Biochemist: The target is a DUF6894 domain-containing protein from Sphingomonadales, possibly just one domain of it: MTRYYFHLYNDEITHDEEGMELADLDAAREWGRREVQYQAAESVKAHGHLILSHRLVICDAGGEVATITFGDVVRVG

The starting binder is a nanobody: QVQLQESGGGLVQAGGSLRLSCAASGTISSINYMGWYRQAPGKERELVAGIFMTGYTDYADSVKSRFTISRDNAKNTVYLQMNSLKPEDTAVYYCAAISPGPRREDYWGQGTQVTVSS

In silico complex, binder last:
Amino acid sequence: MTRYYFHLYNDEITHDEEGMELADLDAAREWGRREVQYQAAESVKAHGHLILSHRLVICDAGGEVATITFGDVVRVG
Amino acid sequence: QVQLQESGGGLVQAGGSLRLSCAASGTISSINYMGWYRQAPGKERELVAGIFMTGYTDYADSVKSRFTISRDNAKNTVYLQMNSLKPEDTAVYYCAAISPGPRREDYWGQGTQVTVSS
């Protein structure tokens, strides 16, 4: 199991200083997808926009291991 | 505000089984992940098993195939079925709930003792 950090790059940059212990990267990606879903909804509520290139960057102790964009999670129809 | 109430701990002989329960109340719609962590004397707290709102499950390698995490959405309760218990599973087991967002909030239960005797 590994501690993962989830850094948000939307209208500002929010660093995750505490992190979260998860069993593997697949679990970290699952959490990240839920977080992006949440953050995309908040962007619409707070700013009236949805910018698909906004993203969540997942790091471990060795650095960046994944990136999830808002466009990866949200479907626009 | 989320409150977690754990139950099901106790003393059991090696090879036995226990079922832990964690009931969540309060603003539970904000919870993304619930799980079980354990801490043995002199050791760091470690992940045992977790379950996402999607139903995706996450297990530590040391308990894989022996422990099963499940969720009853109607009762907002997470269960940990622990089979084939070993003395090394002896620890205080903590339920945890984690909310999403940049100011992530972690909620913890008081812990329940599991003791596996040989």

Where do they meet?

Structural biologist: Numbering each chain sequentially, without an antibody scheme, the site spans the target's helical stretch from Asp26 to Gln39 and the strand from Met20 to Leu22, with nearby loops. Acidic residues border a hydrophobic patch around Trp31. All three of the nanobody's binding loops, the CDRs, take part. The structures and binding effects all come from computer models, and none is measured.

Biochemist: What does Thr54Ser do to the nanobody?

Structural biologist: Thr54, in CDR2, hydrogen-bonds to the target's Glu30. Predicted binding is improved, and this variant becomes the working design. Serine keeps the bond, so the benefit may come from shedding threonine's methyl branch.

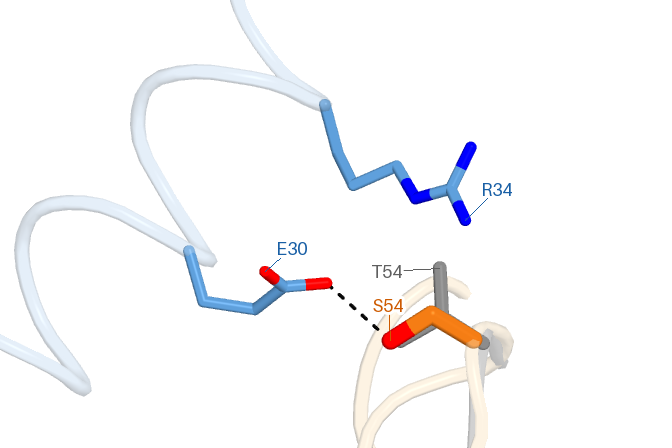
Thr54Ser beside target Glu30 and Arg34, with the old side chain gray, the new one orange and target residues blue. These views use one predicted model apiece and draw its polar contacts as dashes; the text goes by what most predictions agree on, which may be fewer bonds.

Biochemist: And Phe52Tyr?

Structural biologist: Phe52, also in CDR2, rests against target Ala27, Glu30 and Trp31. The variant ranks far worse, so phenylalanine stays. No reliable pose emerges; perhaps there is no room for the added hydroxyl.

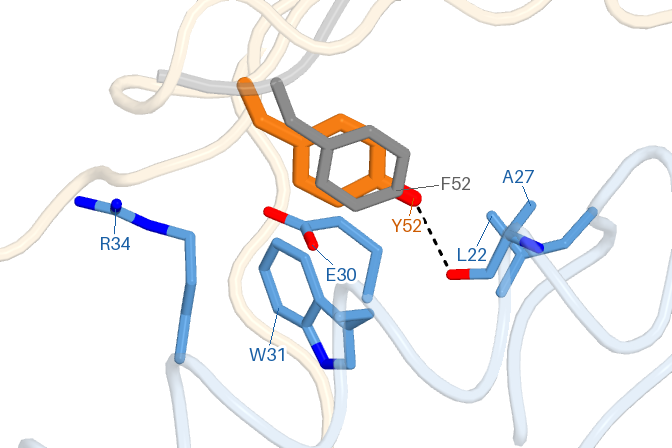
Phe52Tyr with target Leu22, Ala27, Glu30, Trp31 and Arg34.

Biochemist: What about Asn32Gln in CDR1?

Structural biologist: Asn32 lies against target Trp31 and Arg34. The edit is expected to help and is kept. Glutamine contacts only Arg34, while binder Ala60, Ile98 and Pro100 pick up target Met1, Met20 and Trp31, respectively. The longer side chain may let the nanobody settle differently.

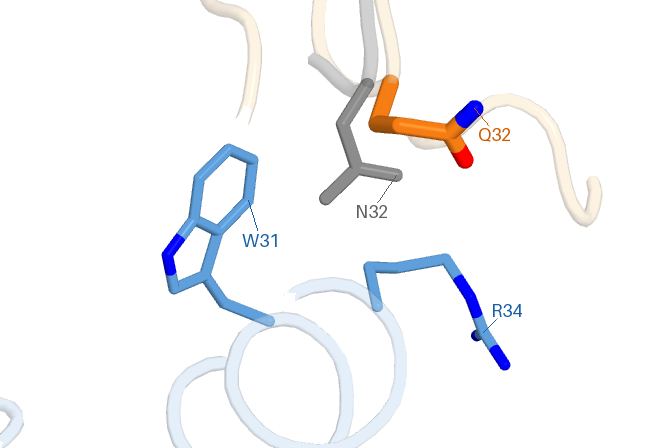
Asn32Gln with target Trp31 and Arg34.

Biochemist: How does Phe52Ala with Ser54Thr fare?

Structural biologist: Phe52 covers target Ala27, Glu30 and Trp31, and Ser54 bonds to Glu30. Predicted binding is greatly reduced, and both edits are dropped. The model cannot place this variant confidently. Threonine allowed a pose in the starting design, so losing the ring is the likelier cause.

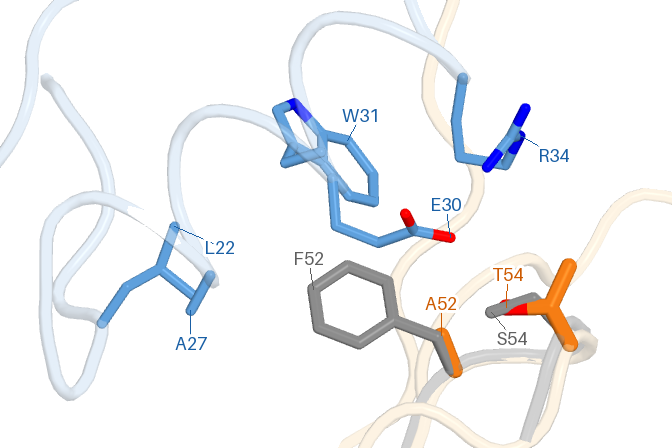
Phe52Ala and Ser54Thr laid onto the earlier design's pose, with target Leu22, Ala27, Glu30, Trp31 and Arg34.

Biochemist: And Ser99Asn with Asp106Glu, in CDR3?

Structural biologist: Ser99 grazes target Trp31, and Asp106 sits near another negative charge, target Glu18. The pair ranks better and joins the working design. Asn99 still grazes Trp31, while Glu106 brushes target Gly19. Binder Tyr37 gains a hydrogen bond to target Glu21's backbone, though Phe52 loses target Ala27 and Gly101 loses its bond to target Glu35. Eased charge repulsion is plausible, but neither edit is tested alone.

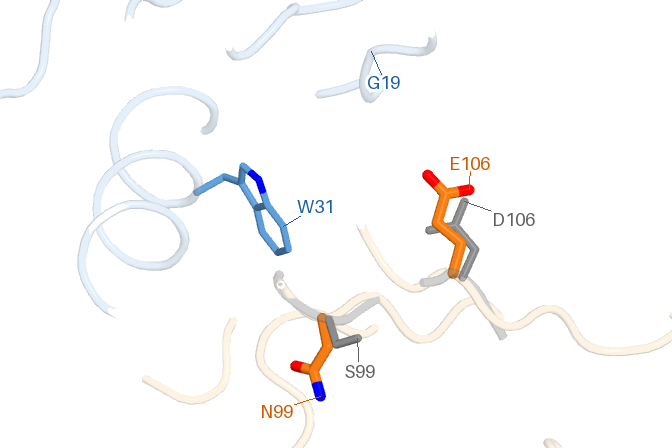
Ser99Asn and Asp106Glu with target Gly19 and Trp31.

Biochemist: What happens with Ser30Gly?

Structural biologist: Ser30, in CDR1, has no lasting contact with the target. Predicted binding is essentially unchanged, so serine stays. Glycine makes no steady contact either, which probably explains the indifference.

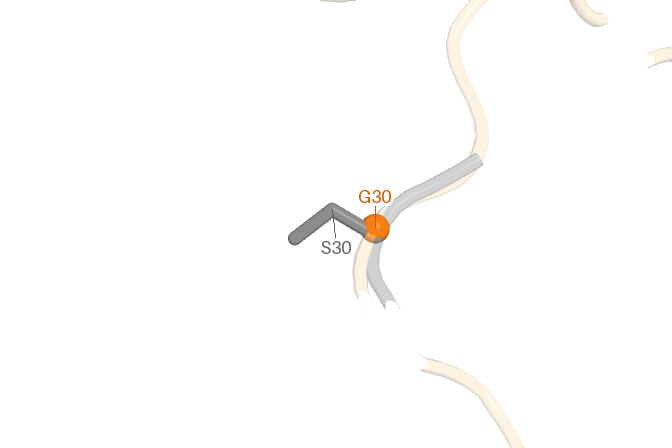
Ser30Gly, with no target residue close enough to draw.

Biochemist: And Thr57Leu with Asn99Arg?

Structural biologist: Thr57, in CDR2, has no regular partner on the target, and Asn99 just reaches target Trp31. Together the edits are expected to hurt badly, and neither is kept. Both positions keep their contact pattern, but binder Tyr37 loses its bond to target Glu21. That hardly explains so large a drop.

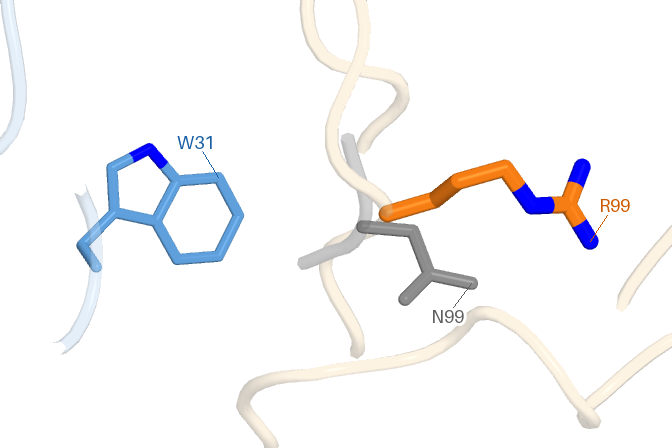
Asn99Arg with target Trp31.

Biochemist: What does Glu105Pro do?

Structural biologist: Glu105, in CDR3, makes no consistent target contact. This variant ranks better and is carried forward. Proline also stays off the target, but Gly101 regains its backbone bond to target Glu35 and Pro102 meets target Tyr38, while Tyr37's bond to target Glu21 goes. Proline may stiffen the loop in a useful shape, and removing a negative charge may suit this acidic site.

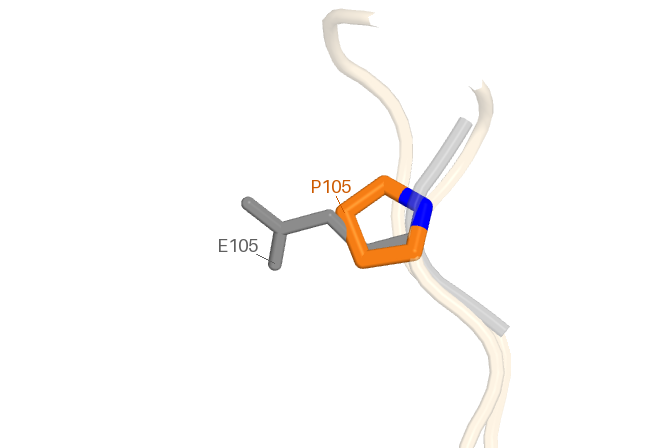
Glu105Pro, with no target residue near enough to show.

Biochemist: How about Tyr33His?

Structural biologist: Tyr33, in CDR1, lies across target Met20, Leu22 and Trp31. Predicted binding is sharply reduced, so tyrosine remains. Histidine keeps Met20 and Trp31 but misses Leu22, and binder Phe52 loses a contact with target Arg34. A smaller, more polar ring probably covers this hydrophobic patch poorly.

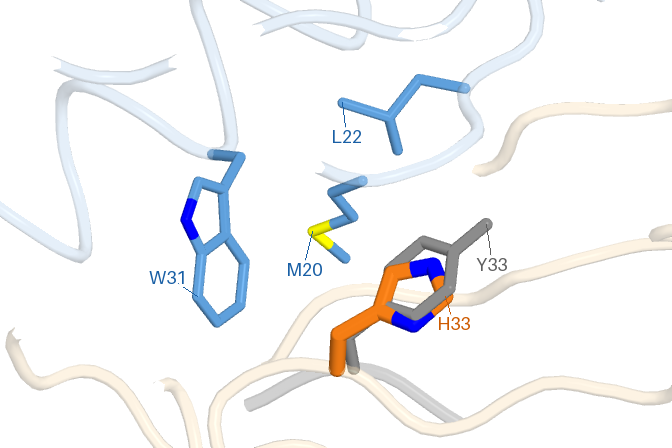
Tyr33His with target Met20, Leu22 and Trp31.

Biochemist: And Gly101Thr?

Structural biologist: Gly101 bonds through its backbone to target Glu35. The variant ranks far worse and is set aside. Threonine leans on target Tyr38 instead of making that bond, and binder Phe52 and Arg104 lose their packing against target Arg34 and Gly19, respectively. The loop may need a backbone shape that glycine adopts most easily.

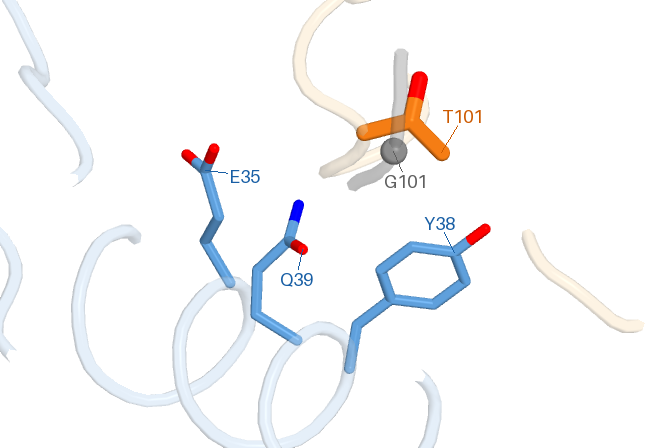
Gly101Thr with target Glu35, Tyr38 and Gln39.

Biochemist: What comes of Ser54Ala?

Structural biologist: Ser54 hydrogen-bonds to target Glu30. The variant ranks about the same, and the working design keeps serine. Alanine gives up the bond, while binder Gln32 gains contact with target Trp31. Taken with threonine, this suggests that small size matters more here than the hydrogen bond.

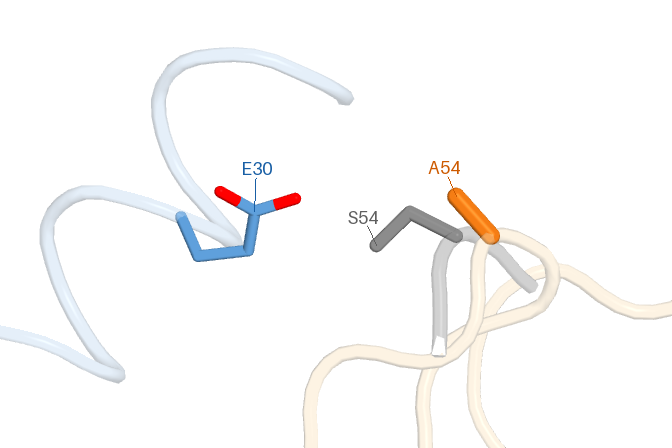
Ser54Ala with target Glu30.

Biochemist: And Met53Ser with Tyr56Leu, in CDR2?

Structural biologist: Met53 has no stable contact, whereas Tyr56 spans target Asp26, Ala27 and Glu30. Predicted binding is reduced, and the pair is dropped. Leucine retains only Glu30, Ser53 skims target Arg34, and binder Phe52 trades Arg34 for Ala27. Reduced coverage of the helix may be responsible, though the edits cannot be separated.

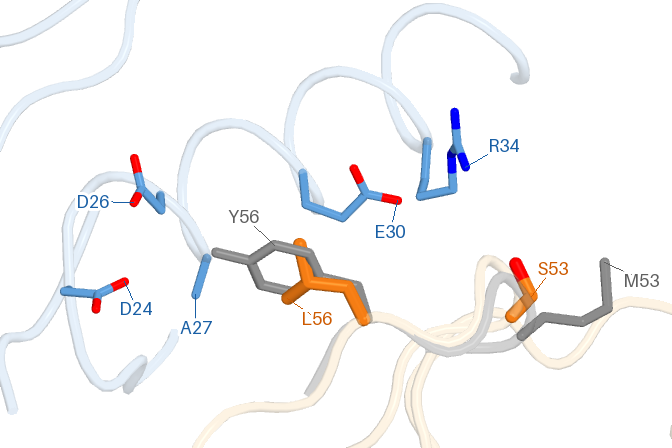
Tyr56Leu and Met53Ser with target Asp24, Asp26, Ala27, Glu30 and Arg34.

Biochemist: What about Met34Val with Asn99Arg?

Structural biologist: Met34, in CDR1, has no steady partner on the target, and Asn99 lightly touches target Trp31. Predicted binding is improved, and both edits are kept. Valine stays off the target, arginine only grazes Trp31, and Phe52 again trades target Arg34 for Ala27, so the contacts leave the gain unexplained. Arg99 is evidently tolerated here, which casts suspicion on Thr57Leu in the earlier pair.

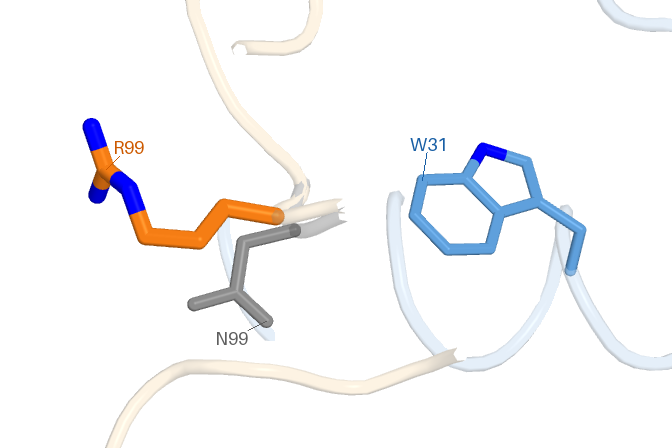
Asn99Arg beside target Trp31.

Biochemist: And Tyr33Ile with Pro102Tyr?

Structural biologist: Tyr33 covers target Met20, Leu22 and Trp31, and Pro102 rests on target Tyr38. The variant ranks far worse and is discarded. Its pose is too uncertain to read. Losing Tyr33 would fit the histidine result, but the CDR3 edit could contribute too.

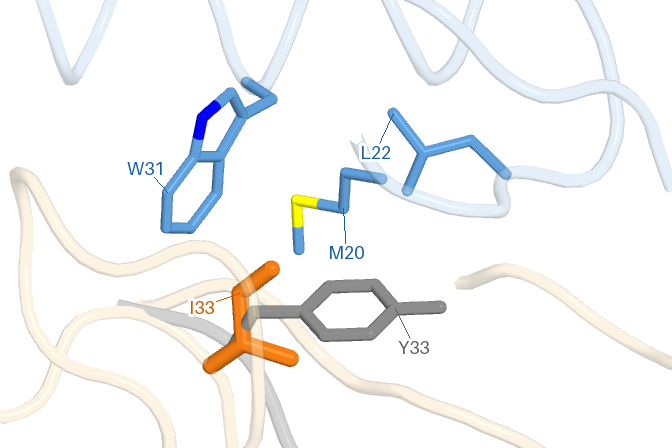
Tyr33Ile with target Met20, Leu22 and Trp31.

Biochemist: What does Pro100Arg do?

Structural biologist: Pro100, in CDR3, nestles against target Trp31, Glu35 and Tyr38. The edit is expected to hurt greatly, so proline stays. Arginine forms a salt bridge with Glu35 and keeps Tyr38, but leaves Trp31, and binder Pro102 loses Tyr38. The charge pair apparently cannot replace proline's compact fit and rigidity.

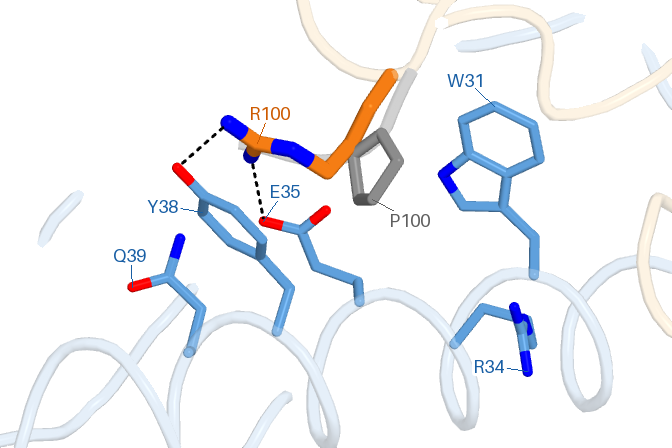
Pro100Arg with target Trp31, Arg34, Glu35, Tyr38 and Gln39.

Biochemist: And Phe52Leu?

Structural biologist: Phe52 sits against target Ala27, Glu30 and Trp31. Predicted binding is steeply reduced, and the edit is rejected. No dependable pose is found. Leucine is hydrophobic too, so alongside tyrosine and alanine, this suggests a need for a flat aromatic ring without a polar tip.

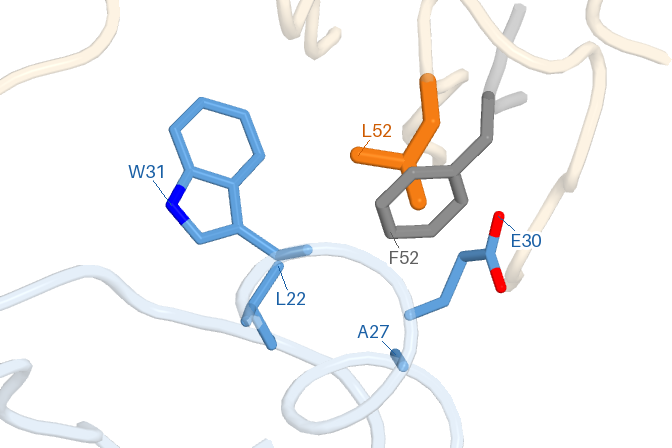
Phe52Leu with target Leu22, Ala27, Glu30 and Trp31.

Biochemist: Which design ranks best overall?

Structural biologist: The one carrying Asn32Gln, Met34Val, Thr54Ser, Ser99Arg, Glu105Pro and Asp106Glu. It ranks far better than the start, with a confidently predicted interface: QVQLQESGGGLVQAGGSLRLSCAASGTISSIQYVGWYRQAPGKERELVAGIFMSGYTDYADSVKSRFTISRDNAKNTVYLQMNSLKPEDTAVYYCAAIRPGPRRPEYWGQGTQVTVSS

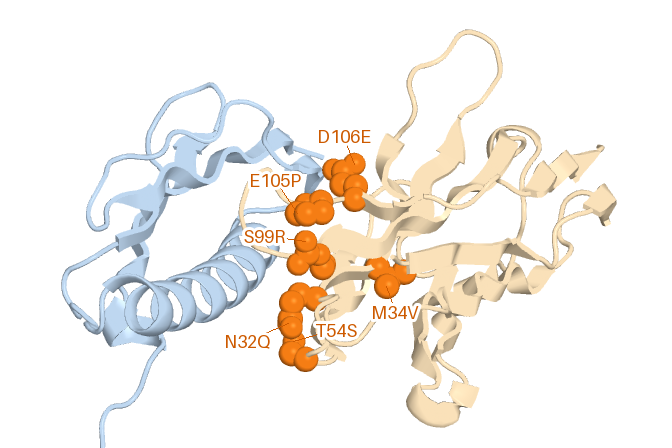
The whole final complex, with the target pale blue, the binder pale orange and side chains that differ from the start as orange spheres.

Biochemist: So what does this target want from a binder?

Structural biologist: The predictions favor covering target Trp31 and its neighbors with the binder's aromatic Tyr33 and Phe52, supported by Ile98 and probably Tyr56. In CDR3, they favor compact Pro100 against the helix and Gly101 offering its backbone to target Glu35. Binder Arg104 forms a salt bridge with target Asp16, and Asp58 bonds to target Ala23's backbone, though no variant tests either.

Around that core, they favor glutamine at binder position 32, a small side chain at 54 and proline at 105. Val34 with Arg99 is supported only as a pair, and Glu106 only alongside another edit. They argue against replacing the central aromatics, adding bulk at 101, or trading close packing at 100 for a salt bridge.